# Designing a minibinder around a glutamine on a greasy helix

A glutamine stands out among the phenylalanines of one target helix, offering hydrogen bonds on a mostly greasy surface. It belongs to a polysaccharide biosynthesis protein from Flavobacteriales, which our 76-residue minibinder engages through two helices.

Target sequence: MTKLQVRAFLYQLGSFTIFFFLGRYLAITYTGLTGIWISATSAIAATLIAPKFQAVKTKDGEKLFMKWIFIKGIREIG

Starting binder: EEEEEEEEEQLAAALLKALSLTNFVVKFFIDEAIENGKGNGKETIEIIVSIAVVTVHLQLKLNIKIQKEIKKKLNQ

Structure prediction before any mutation:
Amino acid sequence: MTKLQVRAFLYQLGSFTIFFFLGRYLAITYTGLTGIWISATSAIAATLIAPKFQAVKTKDGEKLFMKWIFIKGIREIG
Amino acid sequence: EEEEEEEEEQLAAALLKALSLTNFVVKFFIDEAIENGKGNGKETIEIIVSIAVVTVHLQLKLNIKIQKEIKKKLNQ
Repeated sequence: MTKLQVRAFLYQLGSFTIFFFLGRYLAITYTGLTGIWISATSAIAATLIAPKFQAVKTKDGEKLFMKWIFIKGIREIG
Repeated sequence: EEEEEEEEEQLAAALLKALSLTNFVVKFFIDEAIENGKGNGKETIEIIVSIAVVTVHLQLKLNIKIQKEIKKKLNQ
């Protein structure tokens, strides 16, 4: 994996982790879910909501792109 | 030629991402099943596996979709 691909992987892992734990907190606090359903709901929500990061090769070299459901279009970060 | 090799490499990266994220989540599924005292019966394991498969599938689908969107923009 390239340095930029590693960075994209870490960004996606980090953001997914943040949304996963946020989802677990909200599920525990505001829903009546118990056991495994807390994590299952949180995993699905985090997968859908967390921004996605990918390193893609372009004419000017490899670049890091972000797509987030709340933002129209794809943004270049690096 | 070169695009085919890059697509295979990008597909492999997308799969690695999906598996790593799912593996992280599966650890929490197992811990929660143990803490709730249901015992690790066969039915509990089947539910964990089913949810893990759904999570991997969803993550892989989204990763591929976004990769295609990026390539579409670059080709325009």

All structures and outcomes here come from computation, with nothing measured at the bench. Each mutant is compared with the parent sequence, meaning the best design so far. Mutations are always in the binder.

## 1. K17Q

Does K17Q make the binder less effective?

Prediction: No, about equally effective. In the binder's first helix, K17 lies against target F9 and hydrogen-bonds to that glutamine, Q12, and to the backbone of target F53. The shorter Q17 keeps the F9 contact and the Q12 bond but loses the backbone bond. The parent sequence stays.

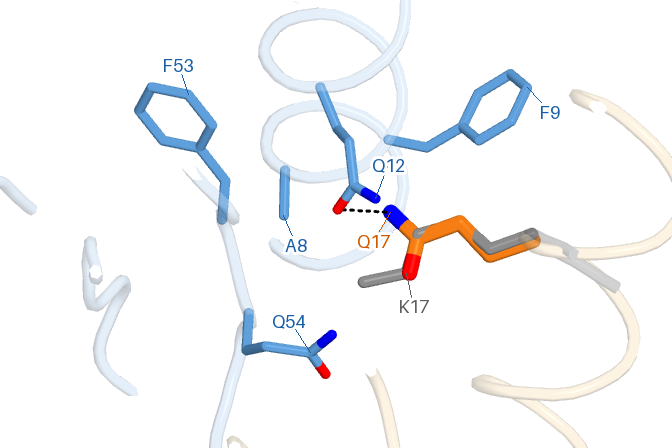
K17Q near target F9, Q12 and F53, with the old side chain gray, the new one orange and target residues blue. Dashes in these pictures mark polar contacts in a single prediction; the text follows the consensus of the predictions, so the two can differ.

## 2. A13L

Would A13L make the binder better?

Prediction: Probably, yes. Alanine makes no lasting contact, while leucine reaches target M1 and Q5, plausibly extending the packed surface. Nearby, binder Q10 gains hydrogen bonds to target Q54 and the A55 backbone. A13L is carried forward.

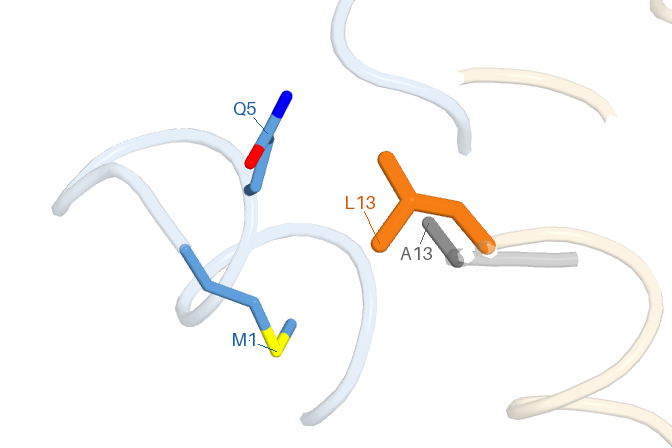
A13L beside target M1 and Q5.

## 3. E32D

Is E32D good or bad for binding?

Prediction: Good. Both acids form a salt bridge with target R24 and a hydrogen bond with target S39. The shorter aspartate gives up target I36 but also bonds to the S39 backbone, which may reflect a closer fit. E32D joins the parent sequence.

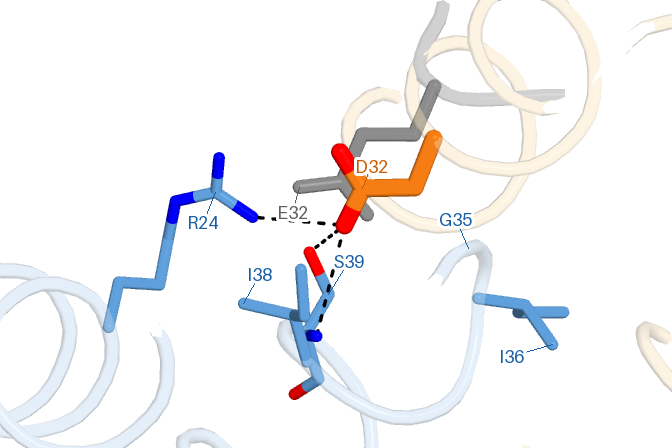
E32D with target R24, G35, I36 and S39.

## 4. E6D+L58F

Would E6D+L58F help or hurt the interaction?

Prediction: Hurt. Binder D6 loses the glutamate's hydrogen bond to the backbone of target K57. In the second helix, F58 still meets target T47 and L48 but loses I44. Either the shorter acid or the bulkier ring could be responsible, and neither is kept.

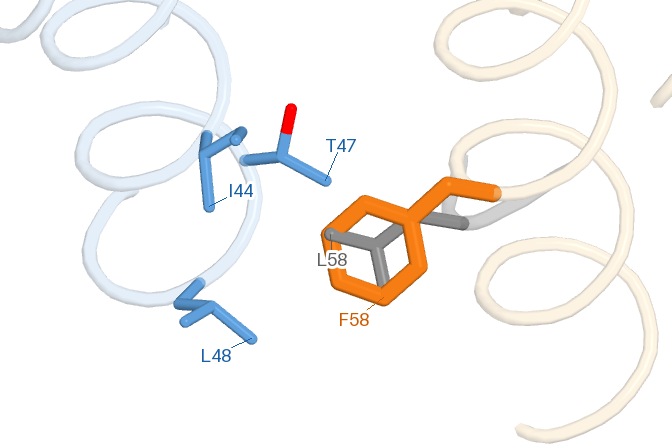
L58F against target I44, T47 and L48.

## 5. L62H

Does the L62H mutant gain or lose affinity?

Prediction: It loses affinity. Leucine rests against target T47, L48 and K52. Histidine keeps K52 and bonds to the T47 backbone, but both it and binder L58 lose touch with L48. The new bond apparently cannot replace that hydrophobic packing, so L62 stays.

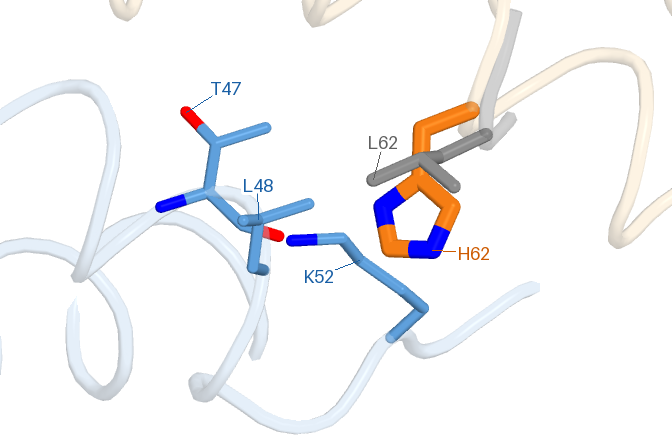
L62H with target T47, L48 and K52.

## 6. I66F+Q67N

Is binding lost with I66F+Q67N?

Prediction: No, it improves. Binder I66 touches K52 and K67 on the target's strands, while the broad phenylalanine ring also reaches target F53, Q54, F65, M66 and I74. Binder N67 keeps the glutamine's contact with Q54 and adds a hydrogen bond. Both could contribute, and they are carried forward together.

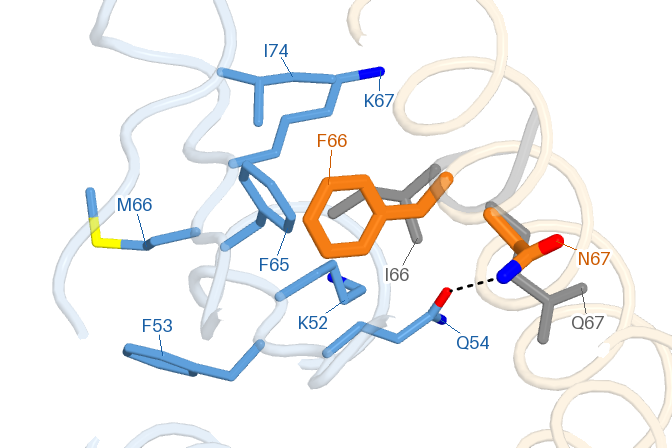
I66F+Q67N among target K52, Q54, F65, K67 and I74.

## 7. K65R+F66Y

Does K65R+F66Y make the binder less effective?

Prediction: Yes, less effective. Binder R65 no longer sits beside the positive charge of target K67. Y66 trades packing against target F65 for hydrogen bonds to that strand's backbone. Much of this sounds favorable, so the contacts offer no clear explanation, though burying a hydroxyl may be costly. The pair is dropped.

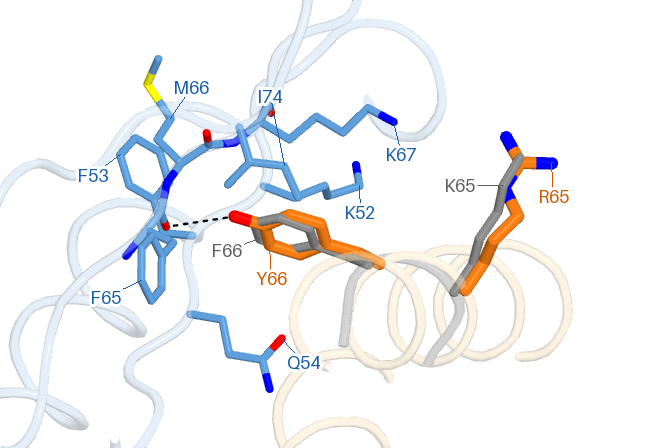
K65R+F66Y near target F65, M66 and K67.

## 8. F66E

Would F66E make the binder better?

Prediction: Probably not; it looks worse. Glutamate touches only target K52 and K67, surrendering the ring's wider footprint. An acid near lysines seems attractive, but no salt bridge appears, and the lost packing is the likely cost. F66 stays.

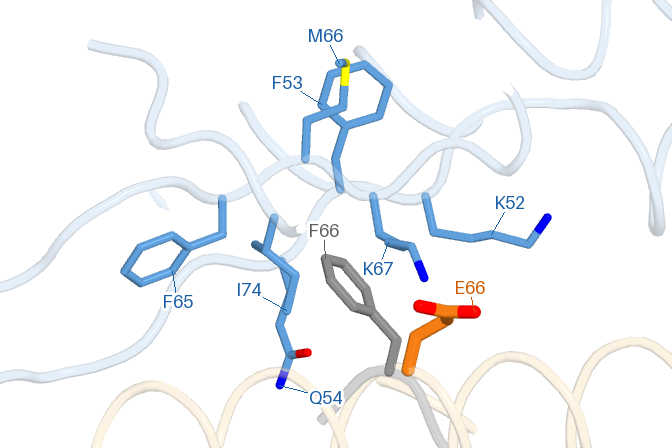
F66E with target K52, F53, F65 and K67.

## 9. L21P+F29M

Good or bad for binding: L21P+F29M?

Prediction: Good. Proline touches target L13 and F16 just as leucine does, while methionine keeps target I36 and A40 but loses S39 and A43. These local contacts don't explain the gain, especially as proline usually strains a helix. A subtle repositioning is possible, since binder L16 now meets target F9 and binder I47 meets target W37. Both mutations enter the parent sequence.

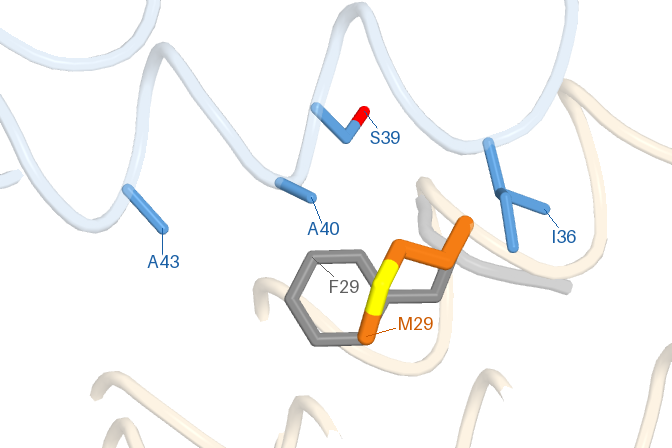
F29M beside target I36, S39, A40 and A43.

## 10. E69V+I70K

Would E69V+I70K help or hurt the interaction?

Prediction: Hurt, badly. In the parent sequence, E69 forms a salt bridge with target K67, and I70 nestles among target Q54, V56, F65 and I74. The mutant cannot be placed reliably on the target, so its contacts are unknown. Removing the acid while pushing a charge into a mostly greasy patch is a plausible cause. Neither mutation is kept.

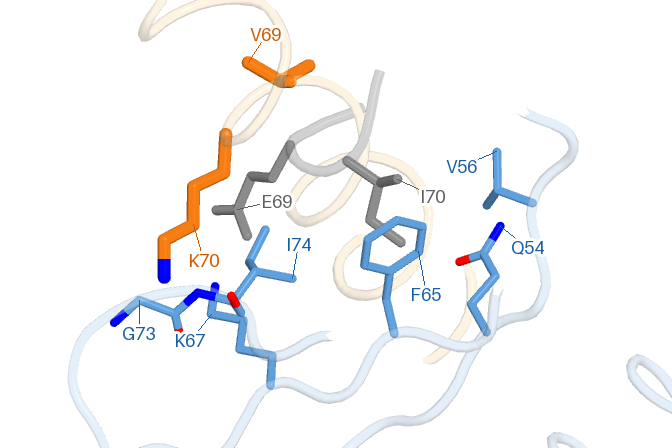
E69V+I70K laid onto the parent sequence's pose, near target V56, F65, K67 and I74.

## 11. L13A+L74I

Does the L13A+L74I mutant gain or lose affinity?

Prediction: Neither; affinity is about unchanged. Returning binder position 13 to alanine gives up target M1 and Q5, while isoleucine at binder position 74 keeps target T58 and adds F65. The effects may cancel, or the leucine at 13 may matter less by now. The parent sequence stands.

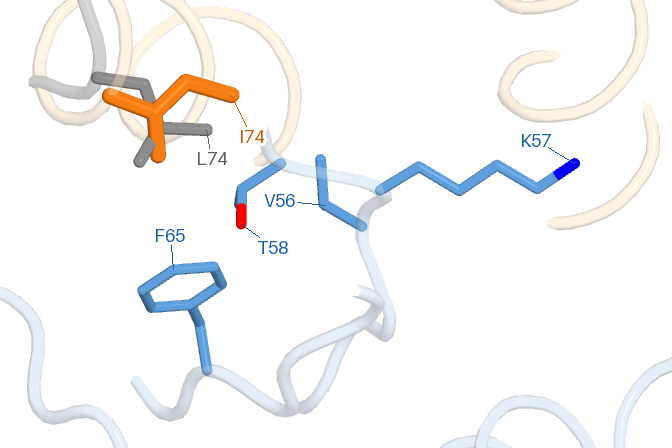
L74I near target T58 and F65.

## 12. E6N+P21M

Is binding lost with E6N+P21M?

Prediction: No, it's preserved. Binder position 6 only grazes the target with either side chain, and methionine meets the same target L13 and F16 as proline. This suggests that proline is not essential at 21. With no clear gain, the pair is left behind.

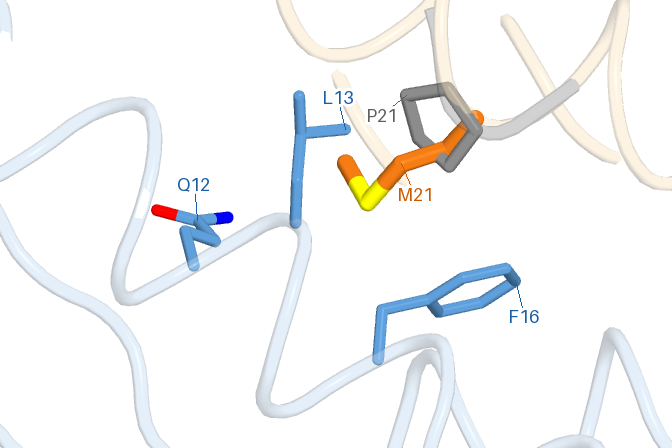
P21M with target Q12, L13 and F16.

## 13. L16E+K17Y

Does L16E+K17Y make the binder less effective?

Prediction: Yes, less effective. Binder L16 leans on target F9, which the charged E16 merely brushes. Y17 lies against target A8 and F9, swapping lysine's bond to the F53 backbone for bonds to the Q5 and F9 backbones. Lost hydrophobic cover or redirected bonding could explain the decline. The parent sequence stays.

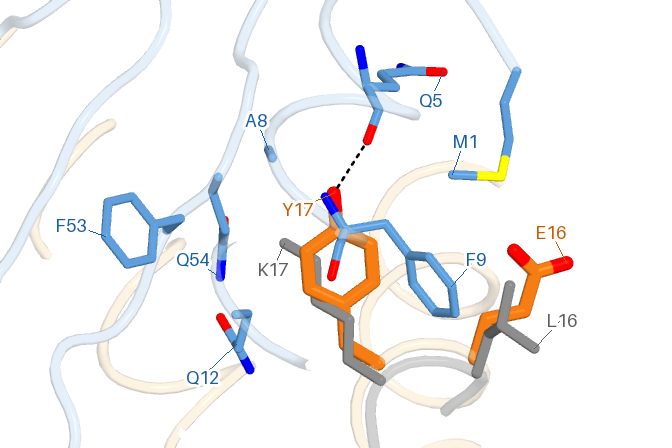
L16E+K17Y among target Q5, A8, F9 and F53.

## 14. K17Q+T55V

Would K17Q+T55V make the binder better?

Prediction: Probably, yes. In this parent sequence, K17 no longer bonds to target Q12. Glutamine restores that bond and keeps the one to the target's F53 backbone. Binder V55, like the threonine it replaces, only skims the surface near target T47, though it is less polar.

K17Q alone is neutral in the starting binder, so the gain could come from valine, the changed background or both. The pair is carried forward, even though binder D32 loses its salt bridge to target R24.

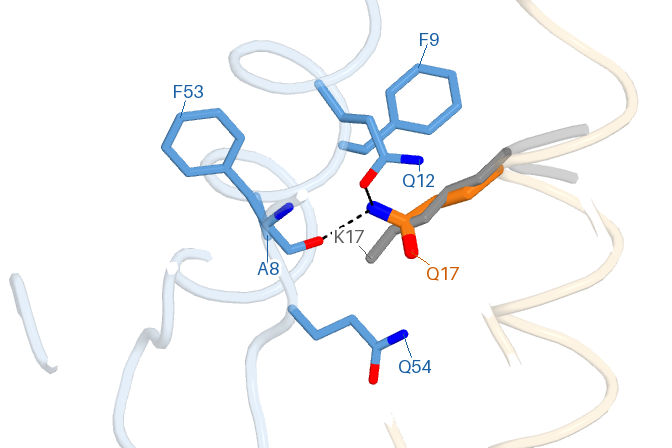
K17Q with target F9, Q12 and F53.

## 15. K38L+E69F

Is K38L+E69F good or bad for binding?

Prediction: Bad, by a wide margin. Binder position 38 sits in a loop and makes no lasting target contact either way. F69 touches target I74 but forfeits the salt bridge to target K67, and binder Q17 loses its bond to target Q12. The missing acid is a reasonable suspect, although leucine could also disturb the loop. Both mutations are dropped.

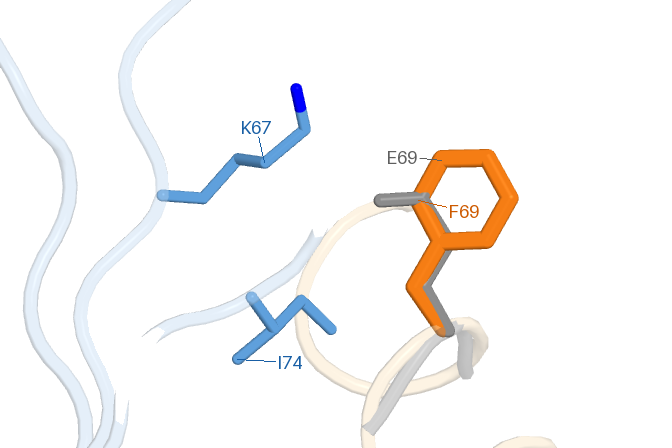
E69F beside target K67 and I74.

## 16. L19T

Would L19T help or hurt the interaction?

Prediction: Neither, really. At this first-helix position, neither side chain engages the target, which probably explains the tolerance. Binder S20 loses its contact with target L13 at no evident cost. The parent sequence keeps L19.

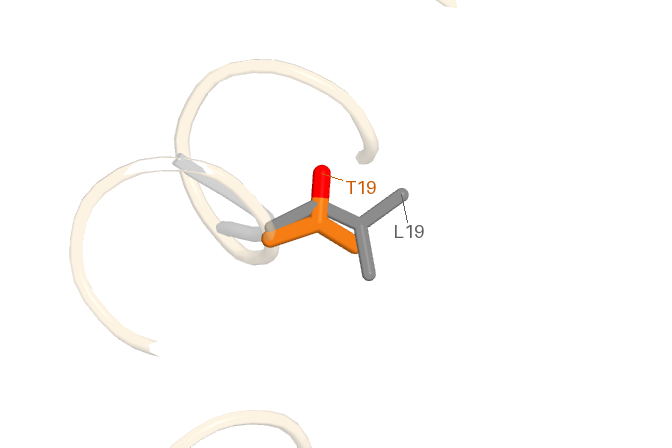
L19T, with no target residue close enough to draw.

## The best design

Mutant 14 is the overall best, with a confidently modelled interface and far better predicted binding than the start. It carries A13L+K17Q+L21P+F29M+E32D+T55V+I66F+Q67N.

Final binder: EEEEEEEEEQLALALLQALSPTNFVVKFMIDDAIENGKGNGKETIEIIVSIAVVVVHLQLKLNIKFNKEIKKKLNQ

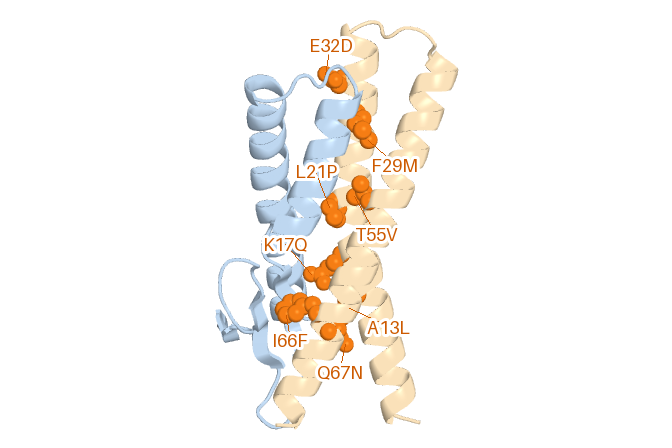
The final complex, with the target pale blue, the binder pale orange and side chains that differ from the start as orange spheres.

## What this target wants

Along the target's helices, the predictions favor hydrophobic cover from binder L13, L16, F24, V25, F28, M29, I47, I48, I51, L58 and L62, although several of these are never varied. Position 21 accepts proline or methionine. Binder amides supply the polar contacts: Q17 and N63 bond to target Q12, Q59 to target T47, and N67 to target Q54. Aspartate is preferred to glutamate at binder position 32, but its salt bridge appears dispensable.

Against the target's strands, the predictions favor phenylalanine at binder position 66, an acid at 69 facing target K67, and a hydrophobic side chain at 70. Both of the largest predicted losses remove that acid, though each includes another mutation.

They argue against histidine at binder position 62 and glutamate at 66. With less certainty, because the mutations come in pairs, they also disfavor charges at 16 and 70, tyrosine at 17 or 66, and a bulky ring at 58. On this surface, a new hydrogen bond seems a poor trade when it costs a well-seated hydrophobic contact.